Q: The target is an HD domain-containing protein from Eucarida: MQTPQSRYLNKSAGTTTMTEATRETSLGTDEVDAAVSQVFGLYEDFGEADYLGEAVTQVQHALQAAHLAEKEGFPVQVVLGALLHDVGHLAGQREGQQTPRMVTQGVTLGVAQHEVLGEEYLKDLGFPSDVTHFVRSHVEAKRFLVASDSNYYQGLSDASKKTLEHQGGPMTQAEMESFKTHPQFKSSLRMREWDDKAKNPTAVTPTLDYYRQMCYDYLLQRNR

The starting nanobody, numbered sequentially along its chain, is: QVQLVESGGGVVQPGRSLRLSCAASGFTYLSPLMGWYRQAPGKQRELVASINLYGTLTNYADSVKGRFTISRDNSKNTMYLQMNSLKPEDTAVYYCAKPRPSETGGAEDYWGQGTQVTVSS

Predicted structure:
Amino acid sequence: MQTPQSRYLNKSAGTTTMTEATRETSLGTDEVDAAVSQVFGLYEDFGEADYLGEAVTQVQHALQAAHLAEKEGFPVQVVLGALLHDVGHLAGQREGQQTPRMVTQGVTLGVAQHEVLGEEYLKDLGFPSDVTHFVRSHVEAKRFLVASDSNYYQGLSDASKKTLEHQGGPMTQAEMESFKTHPQFKSSLRMREWDDKAKNPTAVTPTLDYYRQMCYDYLLQRNR
Amino acid sequence: QVQLVESGGGVVQPGRSLRLSCAASGFTYLSPLMGWYRQAPGKQRELVASINLYGTLTNYADSVKGRFTISRDNSKNTMYLQMNSLKPEDTAVYYCAKPRPSETGGAEDYWGQGTQVTVSS
Repeated sequence: MQTPQSRYLNKSAGTTTMTEATRETSLGTDEVDAAVSQVFGLYEDFGEADYLGEAVTQVQHALQAAHLAEKEGFPVQVVLGALLHDVGHLAGQREGQQTPRMVTQGVTLGVAQHEVLGEEYLKDLGFPSDVTHFVRSHVEAKRFLVASDSNYYQGLSDASKKTLEHQGGPMTQAEMESFKTHPQFKSSLRMREWDDKAKNPTAVTPTLDYYRQMCYDYLLQRNR
Repeated sequence: QVQLVESGGGVVQPGRSLRLSCAASGFTYLSPLMGWYRQAPGKQRELVASINLYGTLTNYADSVKGRFTISRDNSKNTMYLQMNSLKPEDTAVYYCAKPRPSETGGAEDYWGQGTQVTVSS
């Protein structure tokens, strides 16, 4: 186990190199430490809440999605995308009552537009689009699958069916054609399948700290 | 391209040990999951052991539990299989492998060429 001190290693050559127009700037060691601490702090502070009408906590859901991606051999950026895809729910909980919620028949189903909030949250911390794309697209992927696979809707949990209505329903044909053009289209669909499966209250996964190290190593390596 | 190269096989007597190595290259980032498989004459290829990125989860075939140990050294991008108390039934070609994500169009898992292990008196 690494100590918090050893993770900060004093080799901060933190050189920022670009304007912020794309939000894909490189991060120094101290900035990576800060970003990882903020993101994983959300899971520590808010992640034990029940996940949105499902039988798992928010942290359990995140860990299971990441573990599924990892077992299938996907690259680290996809594993991290799976881990963090719902981070917008936690960021919205930190902001309190002012952040709109999805509510059906008195039951809160999470933060409205959490995929947008989560994408922007991570981009503001310096996460690359290689990760944040999956955060944004996991709702679009559900809408796509509902529109393109007549059996997919029937397999959704009740919570996922209810949130679909808040999220715009099935994709139109035009939306589907646009979504298919993205280079990560197939991975976004696979991501949604992990999201749908990550609801097992007894699943065994790596720890949050395991994925914290993966996130730190990924962001640090990318900056070299 | 992705390459997996096994080494460390050989001919040994029952009860002895061997250490297999798998050198991996052609990845931008370390592979999250890797495994050792083996194929004995006339049998199907079977999983022997697998390991995740930081070694916190490992799996072993029942026939090798307690005798074989999988490990990896991420600084060398190398996976190992320590095989102790070898038995004649461990005779096989041993392969290292990593899963290929289905998004790549249905290609097979990435495999090495294999290294022969023969346990005979």

A: All structures and binding effects here are predictions from modelled interfaces, not measurements.

Q: Weaker or stronger: the binder with P99→A + D109→F?

A: Stronger, by prediction, and both CDR3 changes are kept. P99 rests against target G73, whereas alanine only grazes target K71, E72 and G73. Position 109 has no steady contact before or after. The contacts don't explain the gain, and neither change can take the credit alone.

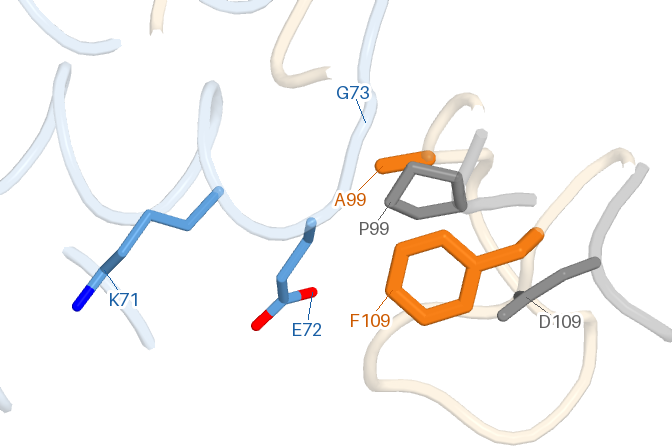
P99→A + D109→F with target K71, E72 and G73, showing old side chains in gray, new ones in orange and target residues in blue. These views use one predicted model apiece and draw its polar contacts as dashes; a bond that most other predictions lack is treated as absent in the text.

Q: If the incumbent, the best design so far, acquires P32→Y, which way does binding move?

A: Sharply downward, the predictions say. In CDR1, P32 sits against target E70, and the mutant has no reliable pose. A large aromatic ring may not fit there, or the loop may need proline's rigidity.

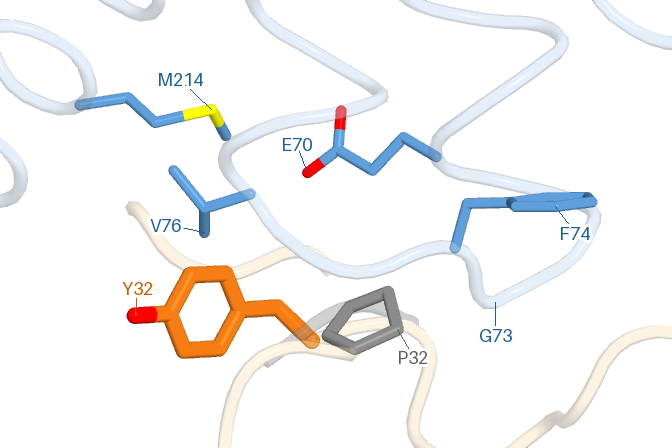
P32→Y laid onto the earlier pose, with target E70, G73, F74, V76 and M214.

Q: Is binding gained or reduced with A107→P?

A: Gained, as modelled, so the change joins the incumbent. This CDR3 alanine only brushes target K71, while proline settles against target E72. Its ring restricts the backbone and may hold the loop in a useful shape.

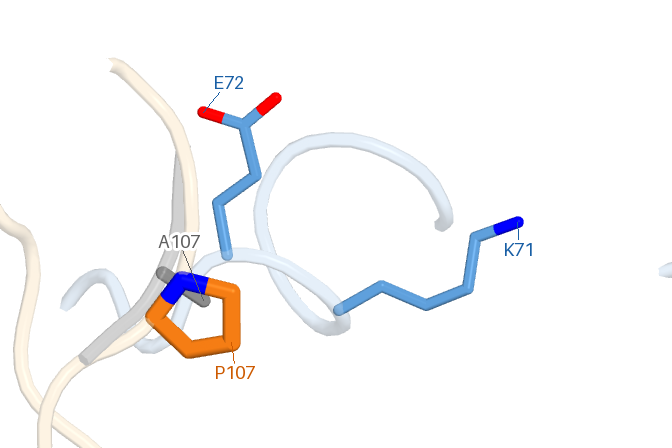
A107→P with target K71 and E72.

Q: Is the binder weaker or stronger with R100→T?

A: Predicted stronger, and threonine is carried forward. Both residues only skim target E72 and G73. Elsewhere, however, binder P32 gains contact with target V76, and binder E103 forms a salt bridge with target K186. The benefit may be indirect, with a short, neutral side chain letting CDR3 sit better.

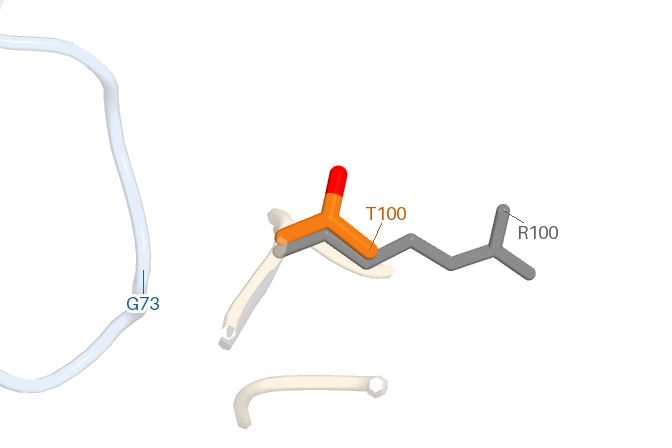
R100→T with target G73.

Q: Suppose the incumbent takes on G106→E. Where does binding go?

A: Downward, by prediction. The CDR3 glycine lightly touches target E72, while glutamate finds no steady partner, although binder N52 gains a hydrogen bond to target Y210. Lost flexibility or added negative charge near target E72 could be the cost.

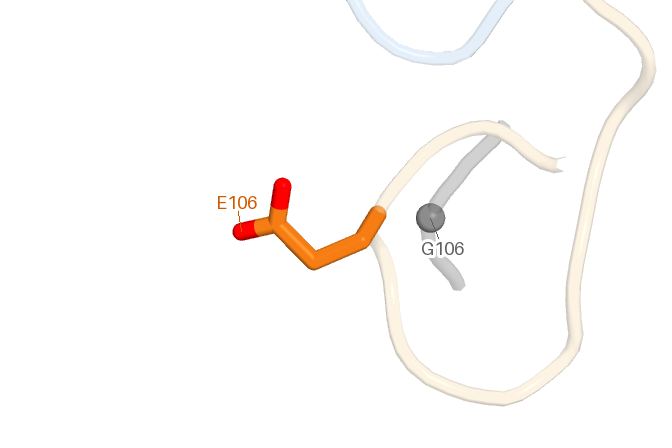
G106→E, with no target residue close enough to draw.

Q: Does L57→I + P107→D raise or reduce binding?

A: It greatly reduces predicted binding. In the incumbent, CDR2's L57 leans on target P206 and P107 on target E72; the mutant cannot be placed with confidence. Aspartate might repel that glutamate, and isoleucine's branching might disturb packing, but their effects can't be separated.

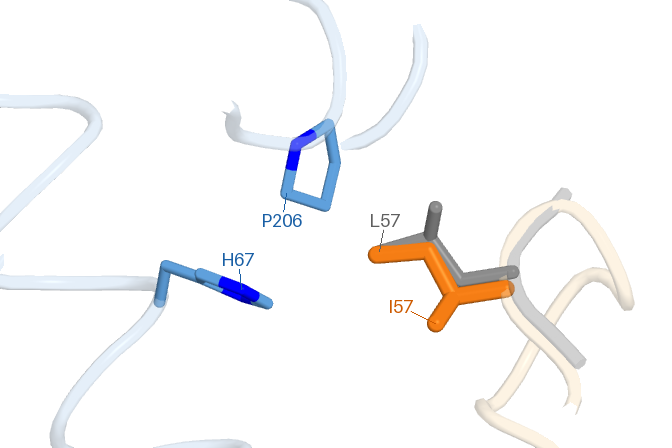
L57→I with target H67 and P206.

Q: Weaker or stronger with L30→Y + Y54→L?

A: Far weaker, as computed, with no dependable pose. CDR1's L30 only grazes target V76 and Q221. CDR2's Y54 lies against target Y210, Q213 and M214, and hydrogen-bonds to D217 and the backbone of Q213 and M214. Leucine lacks both the ring and the hydroxyl, making it the likelier cause, though neither change is tested alone.

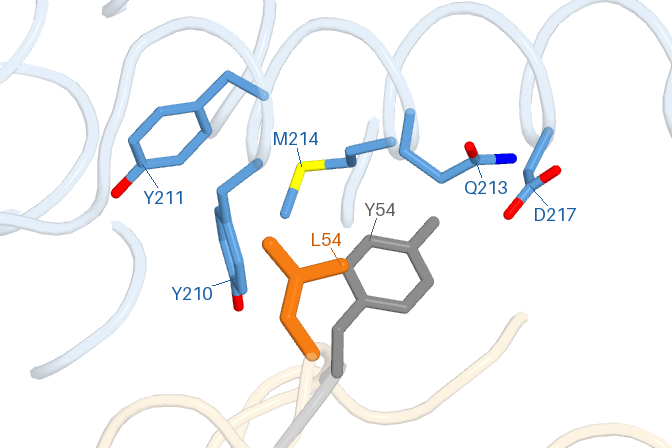
Y54→L laid onto the earlier pose, with target Y210, Y211, Q213, M214 and D217.

Q: Which direction would binding move with T56→D?

A: The expected direction is down. Either CDR2 residue contacts target Y210, and the mutant even adds packing between binder L53 and target Y210, plus a backbone hydrogen bond from binder G105 to target R190. The contacts don't account for the loss; perhaps partly burying a charge against an aromatic ring is costly.

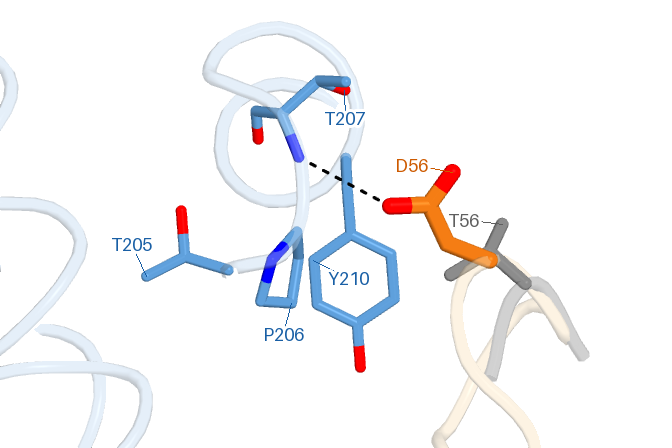
T56→D with target T205, P206, T207 and Y210.

Q: Is binding gained or reduced with T100→K + G106→E?

A: Neither; the prediction is about unchanged, and the incumbent stays. The pose shifts: position 100 trades light contact with target E72 and G73 for a brush with P75, and position 106 leaves target E72 to rest against K186. Binder L33 moves from target K71 to G73, and binder P101 loses target G73 and F74. Binder N52 and the S102 backbone gain hydrogen bonds to target Y210 and Q77, respectively. Gains and losses may cancel.

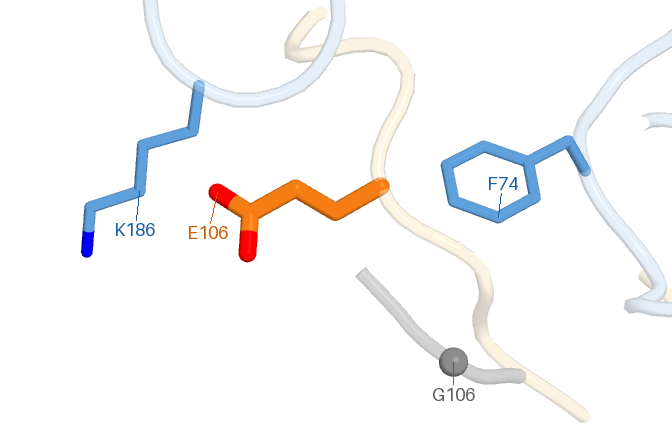
G106→E with target F74 and K186, the old binder laid onto the new pose.

Q: Weaker or stronger: the binder with T104→S + G106→E?

A: Weaker, in the predictions. Position 104 in CDR3 has no steady contact either way, and position 106 loses its light touch on target E72. This resembles G106→E alone, so glutamate may again be responsible.

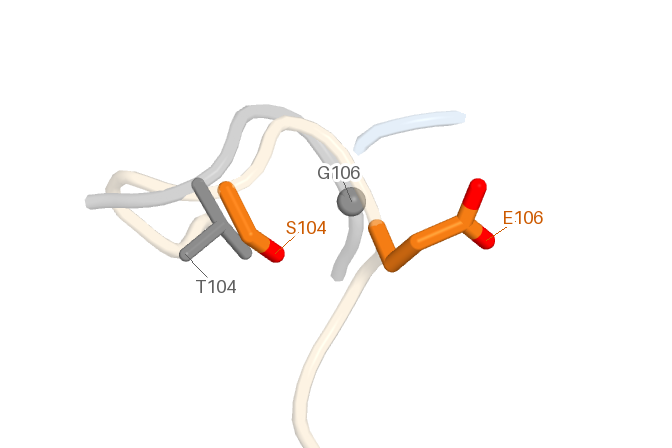
T104→S + G106→E, with no target residue close enough to draw.

Q: If the incumbent acquires P107→T, which way does binding go?

A: Downward, as modelled. Threonine keeps the packing against target E72 and adds a hydrogen bond to its backbone, but binder P101 loses target G73. Proline's hold on the loop's shape seems worth more than the extra bond.

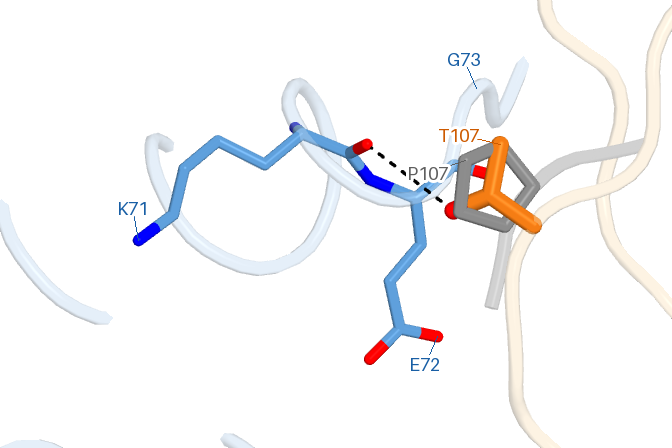
P107→T with target K71, E72 and G73.

Q: Gained or reduced with N52→Y?

A: Greatly reduced, by prediction. CDR2's N52 sits against target Y210. Tyrosine keeps that contact and also reaches target H67 and E70, but binder T56 loses its own contact with target Y210. The ring may crowd a closely fitted patch.

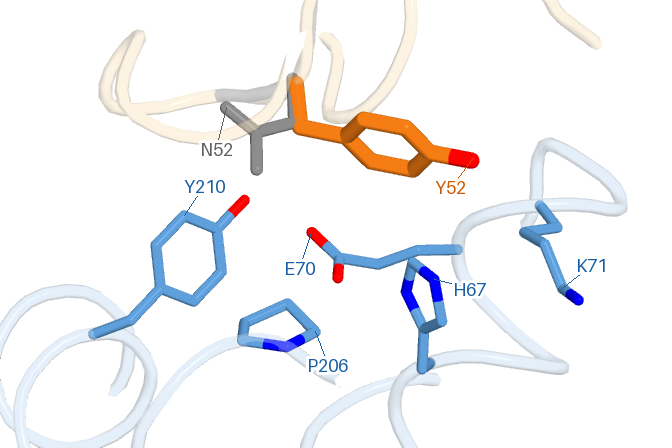
N52→Y with target H67, E70, K71, P206 and Y210.

Q: Is the mutant with Y29→F + T100→K weaker or stronger?

A: It is computed to be weaker. CDR1's Y29 lies against target Y218 and R222, whereas phenylalanine merely brushes target Q221. Lysine, like threonine, skims target E72 and G73. Binder T28 gains target Q221, while binder P101 loses target G73. The missing hydroxyl may matter, but so may lysine, since both mutants carrying it lose that P101 contact.

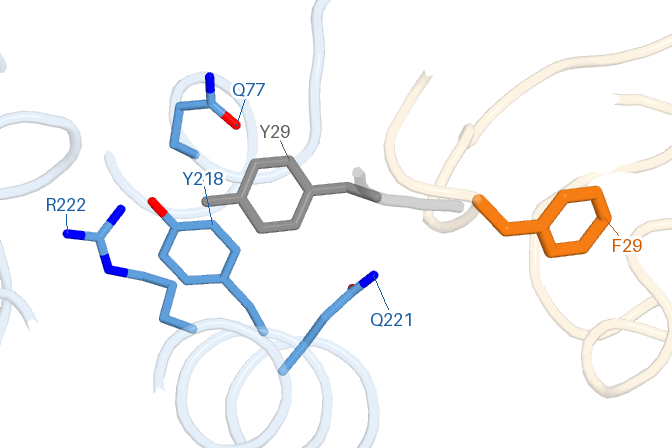
Y29→F with target Q77, Y218, Q221 and R222.

Q: Where would N52→M move binding?

A: Steeply downward, the predictions suggest. Methionine contacts target E70 and K71 instead of Y210. Binder Y29 gains target Q77, but binder T56 again loses target Y210, and the salt bridge from binder E103 to target K186 disappears. As with tyrosine, a larger residue appears to unsettle CDR2.

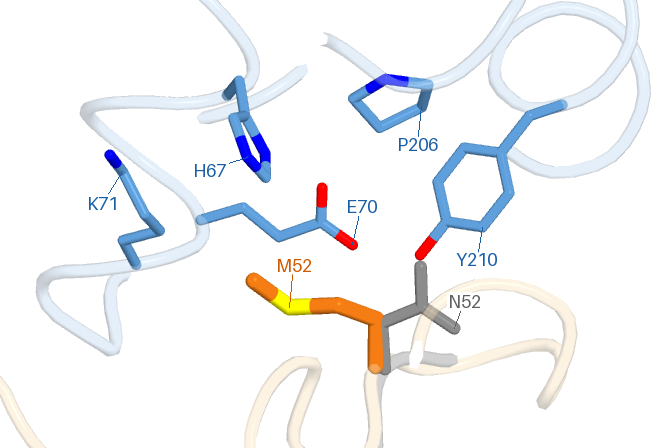
N52→M with target H67, E70, K71, P206 and Y210.

Q: Is binding gained or reduced with A99→Q?

A: Much reduced, as computed. In the incumbent, alanine just grazes target G73. Glutamine also brushes target K71 and E72, but binder P32 loses target V76 and binder P107 loses target E72. The longer side chain may push the surrounding loops out of place.

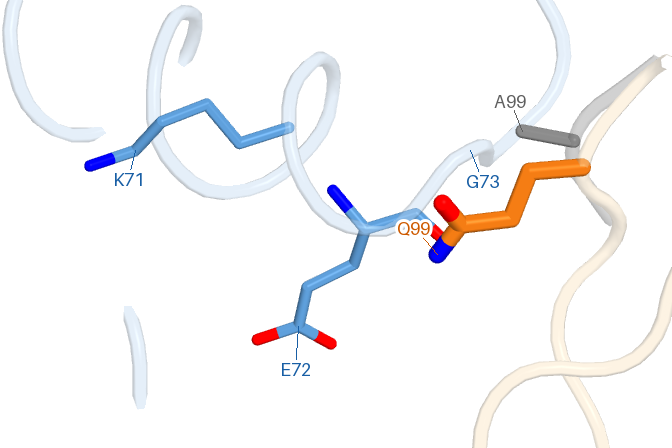
A99→Q with target K71, E72 and G73.

Q: Which design is best overall?

A: The one carrying P99→A + R100→T + A107→P + D109→F. It is predicted to bind far better than the start, with moderate confidence in its interface. Its sequence is: QVQLVESGGGVVQPGRSLRLSCAASGFTYLSPLMGWYRQAPGKQRELVASINLYGTLTNYADSVKGRFTISRDNSKNTMYLQMNSLKPEDTAVYYCAKATPSETGGPEFYWGQGTQVTVSS

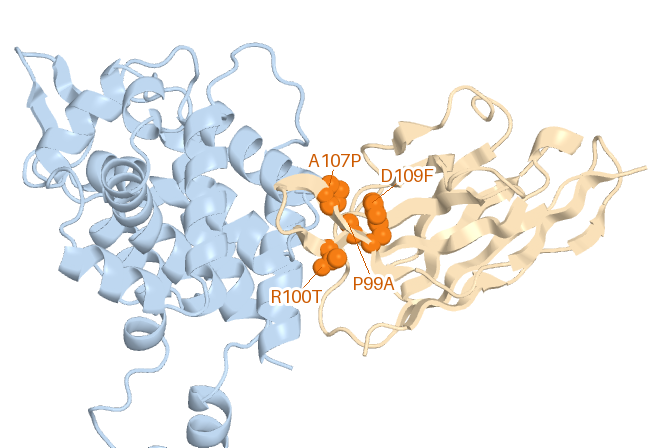
The final complex, with the target pale blue, the binder pale orange and side chains that differ from the start as orange spheres.

Q: What does this target want from a binder?

A: The predictions favor keeping CDR2 fitted around target Y210, with a compact N52, an uncharged T56 and a backbone hydrogen bond from L53. Binder Y54 supplies an aromatic ring and hydrogen bonds along target Y210 to D217, and binder L57 offers a nonpolar contact to target P206. In CDR1, they favor Y29 against target Y218 and R222, and P32 against target E70 and V76, with L33 on target K71.

In CDR3, they favor a small residue at 99, threonine at 100, glycine at 106 and proline at 107 against target E72. These accompany binder P101 on target G73 and F74, and acidic binder E103 paired with target K186. They disfavor bulk at binder positions 32, 52 and 99, aspartate at 56, and glutamate on its own at 106. New contacts that displace existing packing generally bring no predicted benefit.